Side-chain replacements in a minibinder against RuvC

The target was the crossover junction endodeoxyribonuclease RuvC from the Patescibacteria group.

Target sequence: MFQQMQNKRQPTRSSFAKQKLSGHVQNRSIAIDPGYDRMGAAVFEGSTLIHSECFEPPKGGFAERLRAIHERVAALITEYSPSSLALETLFFSKNQTTAIKVAEARGVIELAAAEASIPVVEYSPQAVKTAVTGSGNADKEGVKKMAMLLLKLPEKKRLDDEYDAIALGVAHTASYKSTPL

Starting 64-residue binder: MSDSESDEEEFIEALLKQAEERADELGIENEKDREIYLRYVRRFLTAFGRGFFEELEEERRRRQ

Here is the predicted structure of the unmutated complex.
């Protein structure tokens, strides 16, 4: 069924041109740090952090928690209209239960991105460390401190999951370009 | 093919079966959405299962 109906072709090329200029100026991305109990999220416009949070799904069976994760990511995408989503690459761990749960959380996050037609880009932990600190061997505290310095974040209480998402977002904004021009 | 390779395949298959059951539990019935969800999950569980068995073999060598 290849009927591309007369879709809403933008009624004008000027509407399209305005969107291209707006897309260039409003280059937004979202970085997600999926965890079992909590999910970190950070939204960037260009290299500026415009939102970050740590989302804790409501109590319930694992399927209900996964639905809550999907729903929250979809809501963030609706609110901020990012053009890309960043995730960290696979970790192997002796903790089978945690690793499997993180994989399933990534599945619903990938689904939310696909539903919104935005690409998912993966970053290794070393790529994140290198982008934030210049060294792939930095420890977590060094990465956190450098991210706060680069973004001029005020010192305040944030959960580690939120900082992890922020650091991932720094890496993504440093290396990913979706600018139409 | 050794017995440990067969055990690895059975372990991975069991993980993949659990992922299919989770998709059902989540109510992901649309085949396009189901494939999107399962594509990453299957890739991860396969890599995880292989890494798990590599770690087990390393521990057995250390105990000798």
């Amino acid at each position: 069924m290849f009927q591309q109906m007369q879709n809403k072709r933008q009624p004008t090329r000027s509407s399209f041109a305005k969107q291209k200029l707006s897309g260039h100026v409003q280059n937004r991305s979202i970085a997600i740090d999926p965890g079992y109990d909590r999910m970190g999220a950070a939204v960037f416009e260009g290299s500026t952090l415009i939102h970050s949070e740590c989302f804790e799904p409501p109590k319930g069976g694992f399927a209900e928690r996964l639905r809550a994760i999907h729903e929250r990511v979809a809501a963030l995408i609706t609110e901020y209209s990012p053009s890309s989503l960043a995730l960290e690459t696979l970790f192997f761990s002796k903790n089978q239960t945690t690793a499997i749960k993180v994989a399933e959380a990534r599945g619903v996050i990938e689904l939310a991105a696909a539903e919104a037609s935005i690409p998912v880009v993966e970053y290794s932990p070393q790529a994140v460390k290198t982008a934030v600190t210049g060294s792939g061997n930095a420890d977590k505290e060094g990465v956190k401190k450098m991210a706060m310095l680069l973004l001029k974040l005020p010192e305040k209480k944030r959960l580690d999951d939120e900082y992890d998402a922020i650091a991932l977002g720094v890496a993504h904004t440093a290396s990913y370009k979706s600018t139409p021009l | 093919m050794s017995d440990s390779e067969s055990d690895e395949e059975e372990f991975i298959e069991a993980l993949l079966k659990q992922a299919e059951e989770r998709a059902d539990e989540l109510g992901i019935e649309n085949e396009k959405d189901r494939e999107i969800y399962l594509r990453y999950v299957r890739r991860f569980l396969t890599a995880f299962g292989r890494g798990f068995f590599e770690e087990l073999e390393e521990e057995r060598r250390r105990r000798q």

All structures were computed rather than measured, so every effect on binding is a prediction.

In the first step, predicted affinity after F11L/F44D/L45Y stood about level with that of the starting design. In the binder's first helix, Leu11 lost the contact that Phe11 had made with target Gln96. In its second helix, Asp44 gave up packing on target Ala99 but formed a salt bridge with Arg106, while Tyr45 added a hydrogen bond to target Glu104. Gains and losses may have cancelled, and the starting design remained the running best.

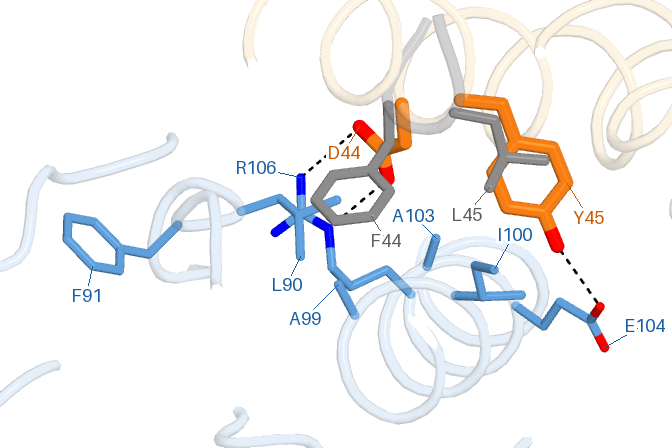
F44D and L45Y beside target Ile100, Ala103, Glu104 and Arg106, with old side chains in gray, new ones in orange and target residues in blue. The close-ups each come from a single predicted structure, whose polar contacts are dashed; the text follows the consensus of the predictions, so the two can differ.

With F44D/F52Y, the binder was predicted to grip the target far better. Phe44 had lain against the target's nonpolar Leu90, Ala99 and Ala103. Asp44 kept the Leu90 contact and paired with Arg106, and neighboring binder Arg43 gained a salt bridge to target Glu110. Tyr52, farther along the second helix, only grazed target Lys94, where Phe52 had made no stable contact. Complementary charges offered a plausible explanation, but the same bridges had appeared in step 1 without a net gain, so neither replacement could take sole credit. Both were carried forward in the new running best.

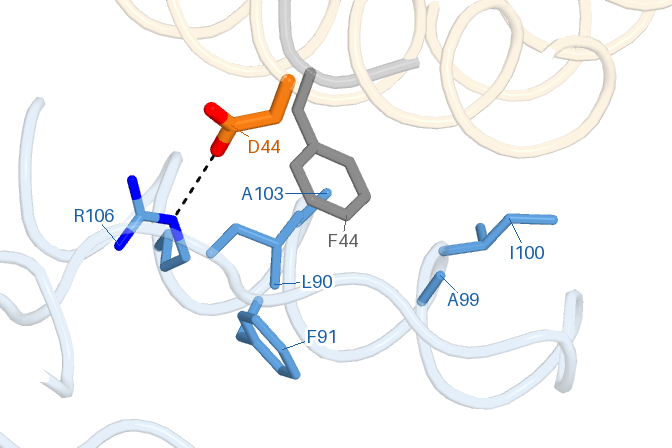
F44D with target Leu90, Ala99, Ala103 and Arg106.

Per the model, D44E/F48I/E59H probably impaired recognition of the target. Glu44 still bridged to target Arg106, but its longer side chain brought negative charge close to Glu110 and Glu122. Binder Phe48 had rested on target Phe92, Gln96 and Ala99, whereas the smaller, branched Ile48 met Leu90, Ala99 and Ile100. Near the binder's C-terminus, His59 lost the salt bridge from Glu59 to target Lys94. Any of these changes could have contributed, and none was kept.

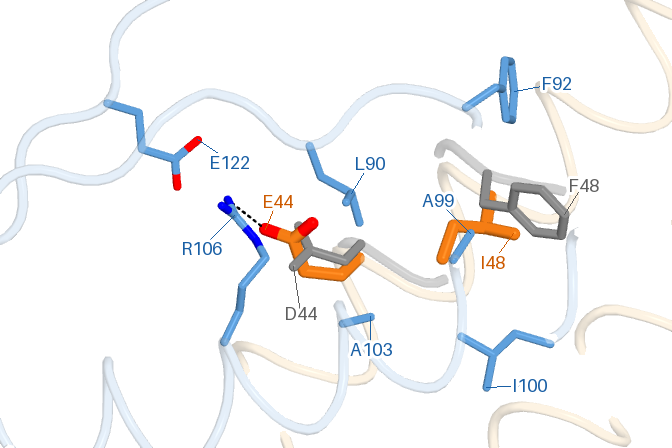
F48I and D44E among target Leu90, Phe92, Ala99, Arg106 and Glu122.

Step 4 gave mutant L26Y/L45F/A47K, and its predicted target binding was diminished. Tyr26, in the first helix, kept a backbone hydrogen bond to target Arg67 but lost Leu26's packing on Leu66, and binder Arg22 also parted from Leu66. Phe45 extended the contacts of Leu45 to target Glu104, and Lys47 lay against target Phe92 as Ala47 had. The bulkier rings may have disturbed the fit of the first helix, although their effects were not separated. The running best was unchanged.

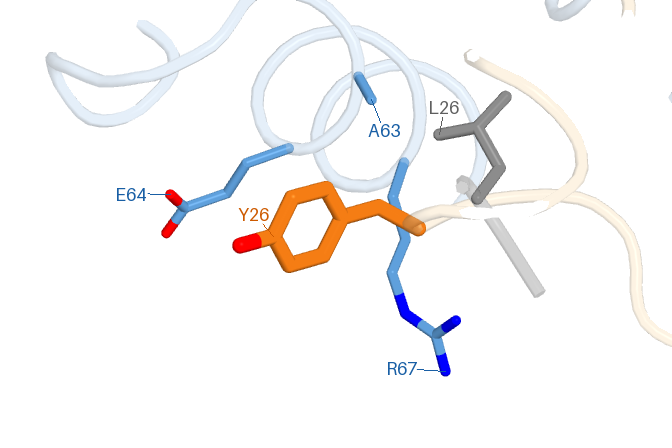
L26Y near target Ala63, Glu64 and Arg67, with the old binder laid onto the new pose.

When it came to F11T/L15R/E55Y, predicted binding got far worse. Binder Phe11 and Leu15 had together covered target Gln96 and Ile100, and Glu55 had formed a salt bridge with target Lys94. The variant could not be placed reliably on the target, so its contacts could not be read. A small polar threonine and a charged arginine would be expected to cover that patch poorly, and tyrosine cannot supply glutamate's charge. The variant was discarded.

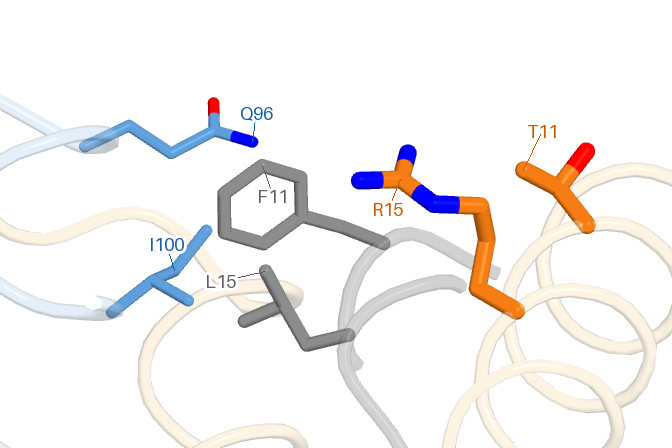
L15R and F11T near target Gln96 and Ile100, with the variant laid onto the earlier design's pose.

In step 6, computed affinity after D33K/A47I stood roughly level with that of the running best. Asp33, early in the second helix, had packed on target Leu111 with its negative charge close to Glu115. Lys33 kept the packing and turned the like-charge pairing into a salt bridge. However, Ile47 lost Ala47's contact with target Phe92, and binder Ile36 left Ala114. The bridge was either worth little or offset by these losses, and the pair was not adopted.

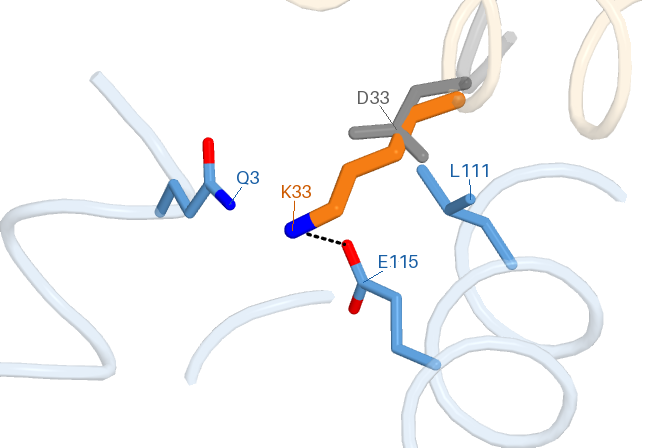
D33K beside target Leu111 and Glu115.

With A19S/D33K/G51Q, the binder was expected to grip the target better. In the first helix, Ala19 had scarcely reached target Glu104, whereas Ser19 packed against it and offered a hydroxyl for hydrogen bonding. Lys33 again bridged to target Glu115. In the second helix, Gly51 had made no lasting contact, but Gln51 reached a target loop, packing on Phe92 and hydrogen-bonding to its backbone. Since D33K had brought no net gain in step 6, its new partners probably contributed. All three entered the running best.

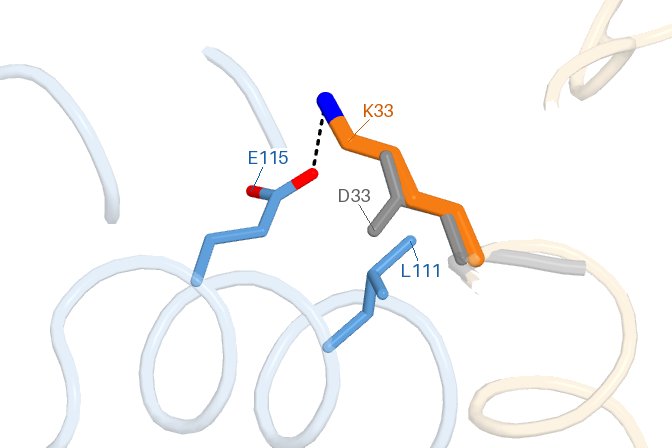
D33K with target Leu111 and Glu115.

According to the model, F11L/L15M/Y37F probably left recognition of the target intact. Leu11 kept the contact with target Gln96 this time, and Met15 retained Leu15's contact with Ile100 while also reaching Gln96. In the second helix, Phe37 covered target Glu104, Gly107 and Val108 just as Tyr37 had. Nonpolar bulk was conserved at each position, which probably explained the tolerance. The running best stayed as it was.

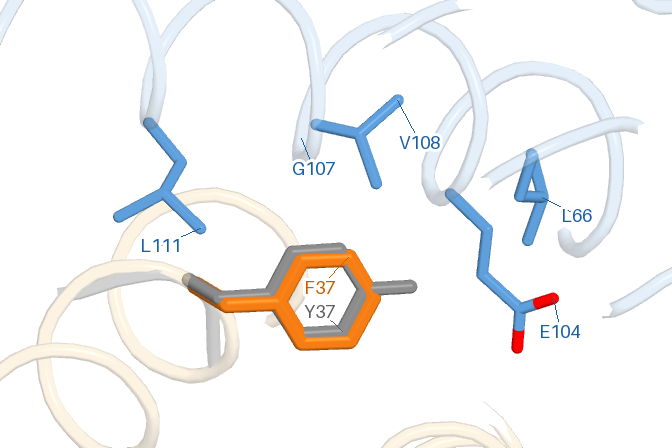
Y37F against target Glu104, Gly107 and Val108.

In mutant Q51K/L56K, predicted target binding was preserved. Lys51 lost the hydrogen bond to the backbone of target Phe92 and only brushed that residue. Neither Leu56 nor Lys56, late in the second helix, engaged the target consistently. The Gln51 hydrogen bond therefore appeared dispensable in this setting, although Gln51 and Leu56 remained in the running best.

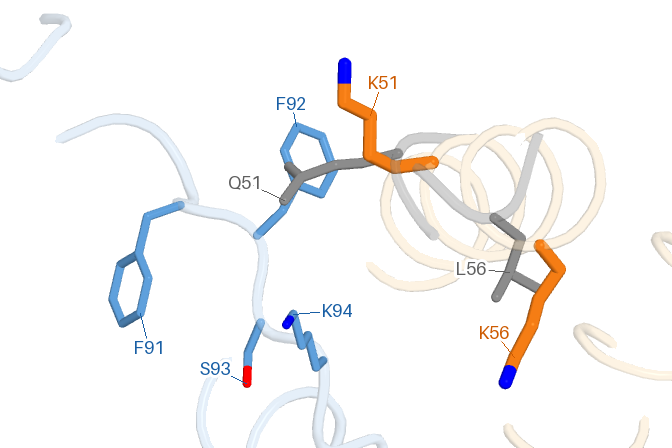
Q51K and L56K with the target segment from Phe91 to Lys94.

As for D44Q/L56M/E59A, modeled binding got worse. Gln44 still packed on target Ala103 and no longer put a negative charge near Glu110, but it made a neutral hydrogen bond to Arg106 in place of a salt bridge. Ala59 lost the bridge to target Lys94, and Met56, like Leu56, had no steady partner. Removing two acids that faced basic target residues was the likely cost, though their shares were unresolved. The replacements were dropped.

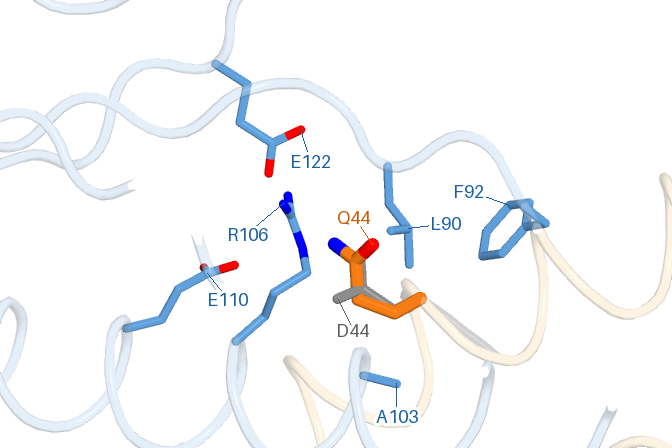
D44Q among target Ala103, Arg106, Glu110 and Glu122.

In step 11, predicted affinity after L15F/R43S stood far below that of the running best. Binder Arg43, despite lying near the like charge of target Arg106, had bridged both Glu110 and Glu122, the latter on a strand. The short, neutral Ser43 reached neither. Phe15 touched target Gln96 and Ile100, as the tolerated Met15 had, but binder Ser19 lost its packing on Glu104. The missing bridges were the most evident explanation, although crowding by the new ring could not be excluded. Neither replacement was retained.

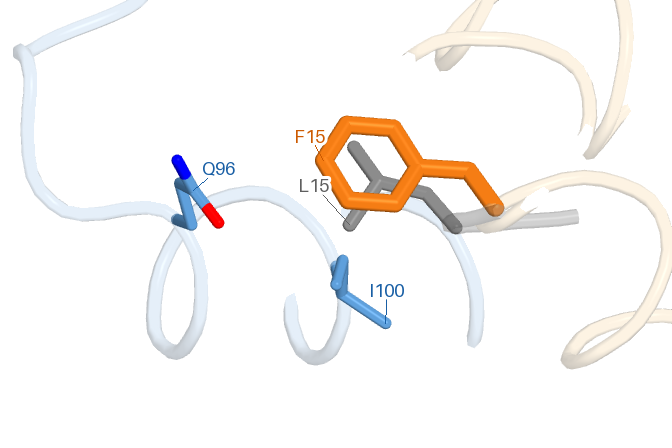
L15F beside target Gln96 and Ile100.

With Y40A/F48R, the binder was computed to grip the target worse. Ala40, in the second helix, still touched target Glu110, though with far less side chain than Tyr40. Phe48 had spanned target Phe92, Lys94, Gln96 and Ala99. Of these, Arg48 kept only Phe92; it packed on Leu90 and hydrogen-bonded to its backbone, but placed positive charge near Arg106. Reduced packing and repulsion may have outweighed the new bond, and the running best was kept.

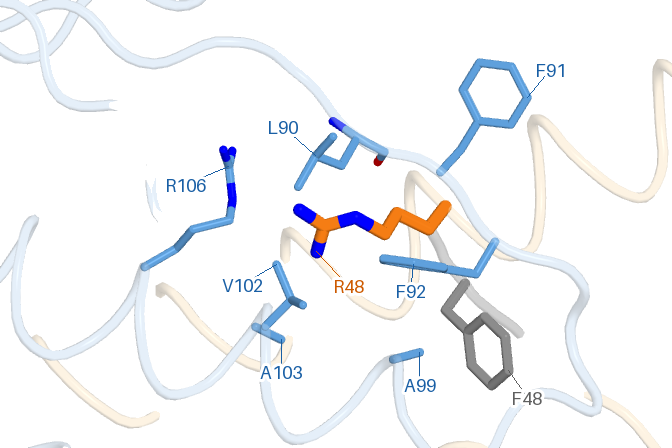
F48R among target Leu90, Phe92, Ala99 and Arg106.

Per the model, F11L/Y37F probably left recognition of the target intact. Leu11 again met target Gln96, and Phe37 reproduced the packing of Tyr37 on Glu104, Gly107 and Val108. This echoed step 8 without L15M, suggesting that the Tyr37 hydroxyl added little and that leucine and methionine served similarly at position 15. The running best did not change.

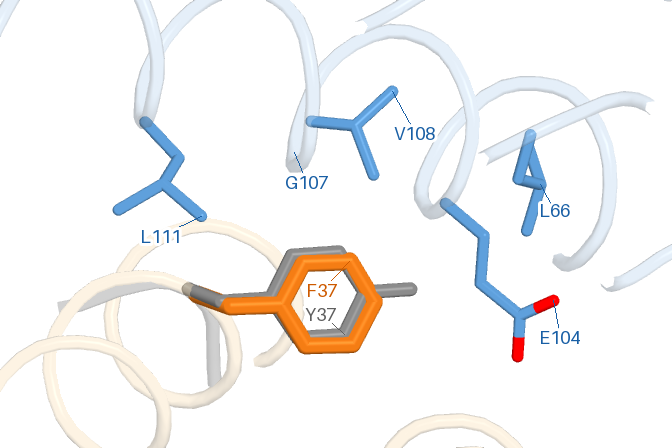
Y37F alongside target Glu104, Gly107, Val108 and Leu111.

Step 14 produced mutant Q18V/S19M/R43Y, in which predicted target binding was diminished. Val18, in the first helix, was as marginal to the interface as Gln18. Met19 lost Ser19's hydrogen bond to target Glu104, and binder Arg22 lost contact with Ala63 and Leu66. Uncharged Tyr43 replaced neither salt bridge to target Glu110 and Glu122. Together with step 11, this suggested that position 43 needed charge rather than bulk alone. The variant was set aside.

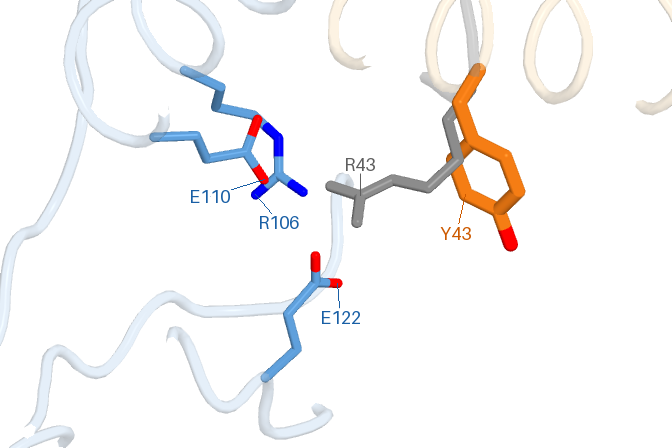
R43Y near target Arg106, Glu110 and Glu122.

When it came to F48P/E59L, predicted binding got far worse. Pro48 kept none of Phe48's contacts with target Phe92, Lys94, Gln96 and Ala99, and Leu59 could not form the salt bridge to Lys94. Binder Gln51 also lost its hydrogen bond to Phe92. Proline lacks the backbone amide hydrogen that a helix requires, so it may have distorted the second helix as well as removing the ring. These replacements were not carried forward.

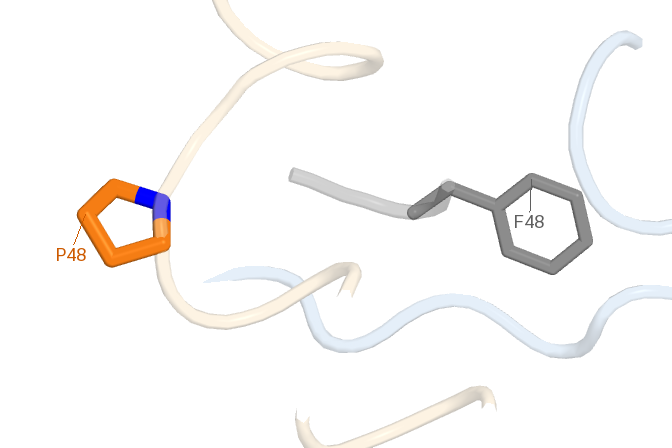
F48P, with the old binder laid onto the new pose and no target residue close enough to be drawn.

The best design overall came from step 7 and carried A19S/D33K/F44D/G51Q/F52Y. Its interface was modeled with confidence, and it was predicted to bind far better than the starting design.

Final binder: MSDSESDEEEFIEALLKQSEERADELGIENEKKREIYLRYVRRDLTAFGRQYFEELEEERRRRQ

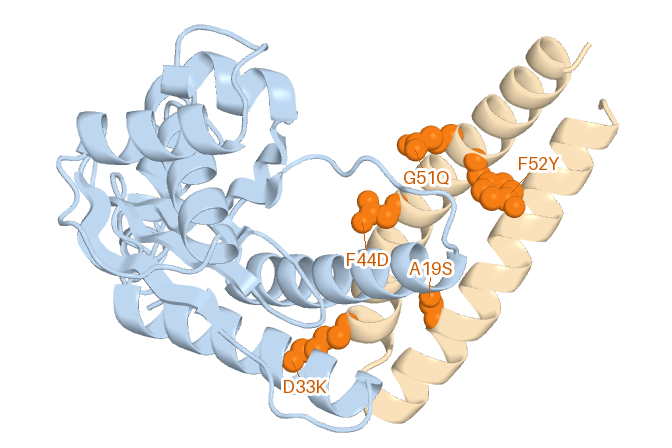
The final complex, with the target in pale blue, the binder in pale orange and side chains that differ from the start as orange spheres.

Because replacements were always combined, the preferences at single positions remained inferences. The predictions favored opposite charges side by side on the binder's second helix: Arg43 facing target Glu110 and Glu122, and the short Asp44 facing Arg106. They also favored an aromatic ring at position 48 against target Phe92, Gln96 and Ala99, with Glu55, Glu59 and Tyr52 near Lys94. Nonpolar side chains suited position 11 (phenylalanine or leucine) and position 15 (leucine or methionine) over target Gln96 and Ile100, and either aromatic tried at position 37 suited Gly107 and Val108. The best design also set Ser19 and Arg22 against target Glu104, Leu26 against Leu66, Tyr40 against Glu110 and Leu45 against Ile100, while Lys33 and Gln51 made contacts of less certain value. The predictions disfavored variants that removed the charge at 43 or 59, lengthened or neutralized Asp44, put polar residues at 11 and 15 together, enlarged 26 and 45 together, or replaced Phe48, most severely in the variant containing proline.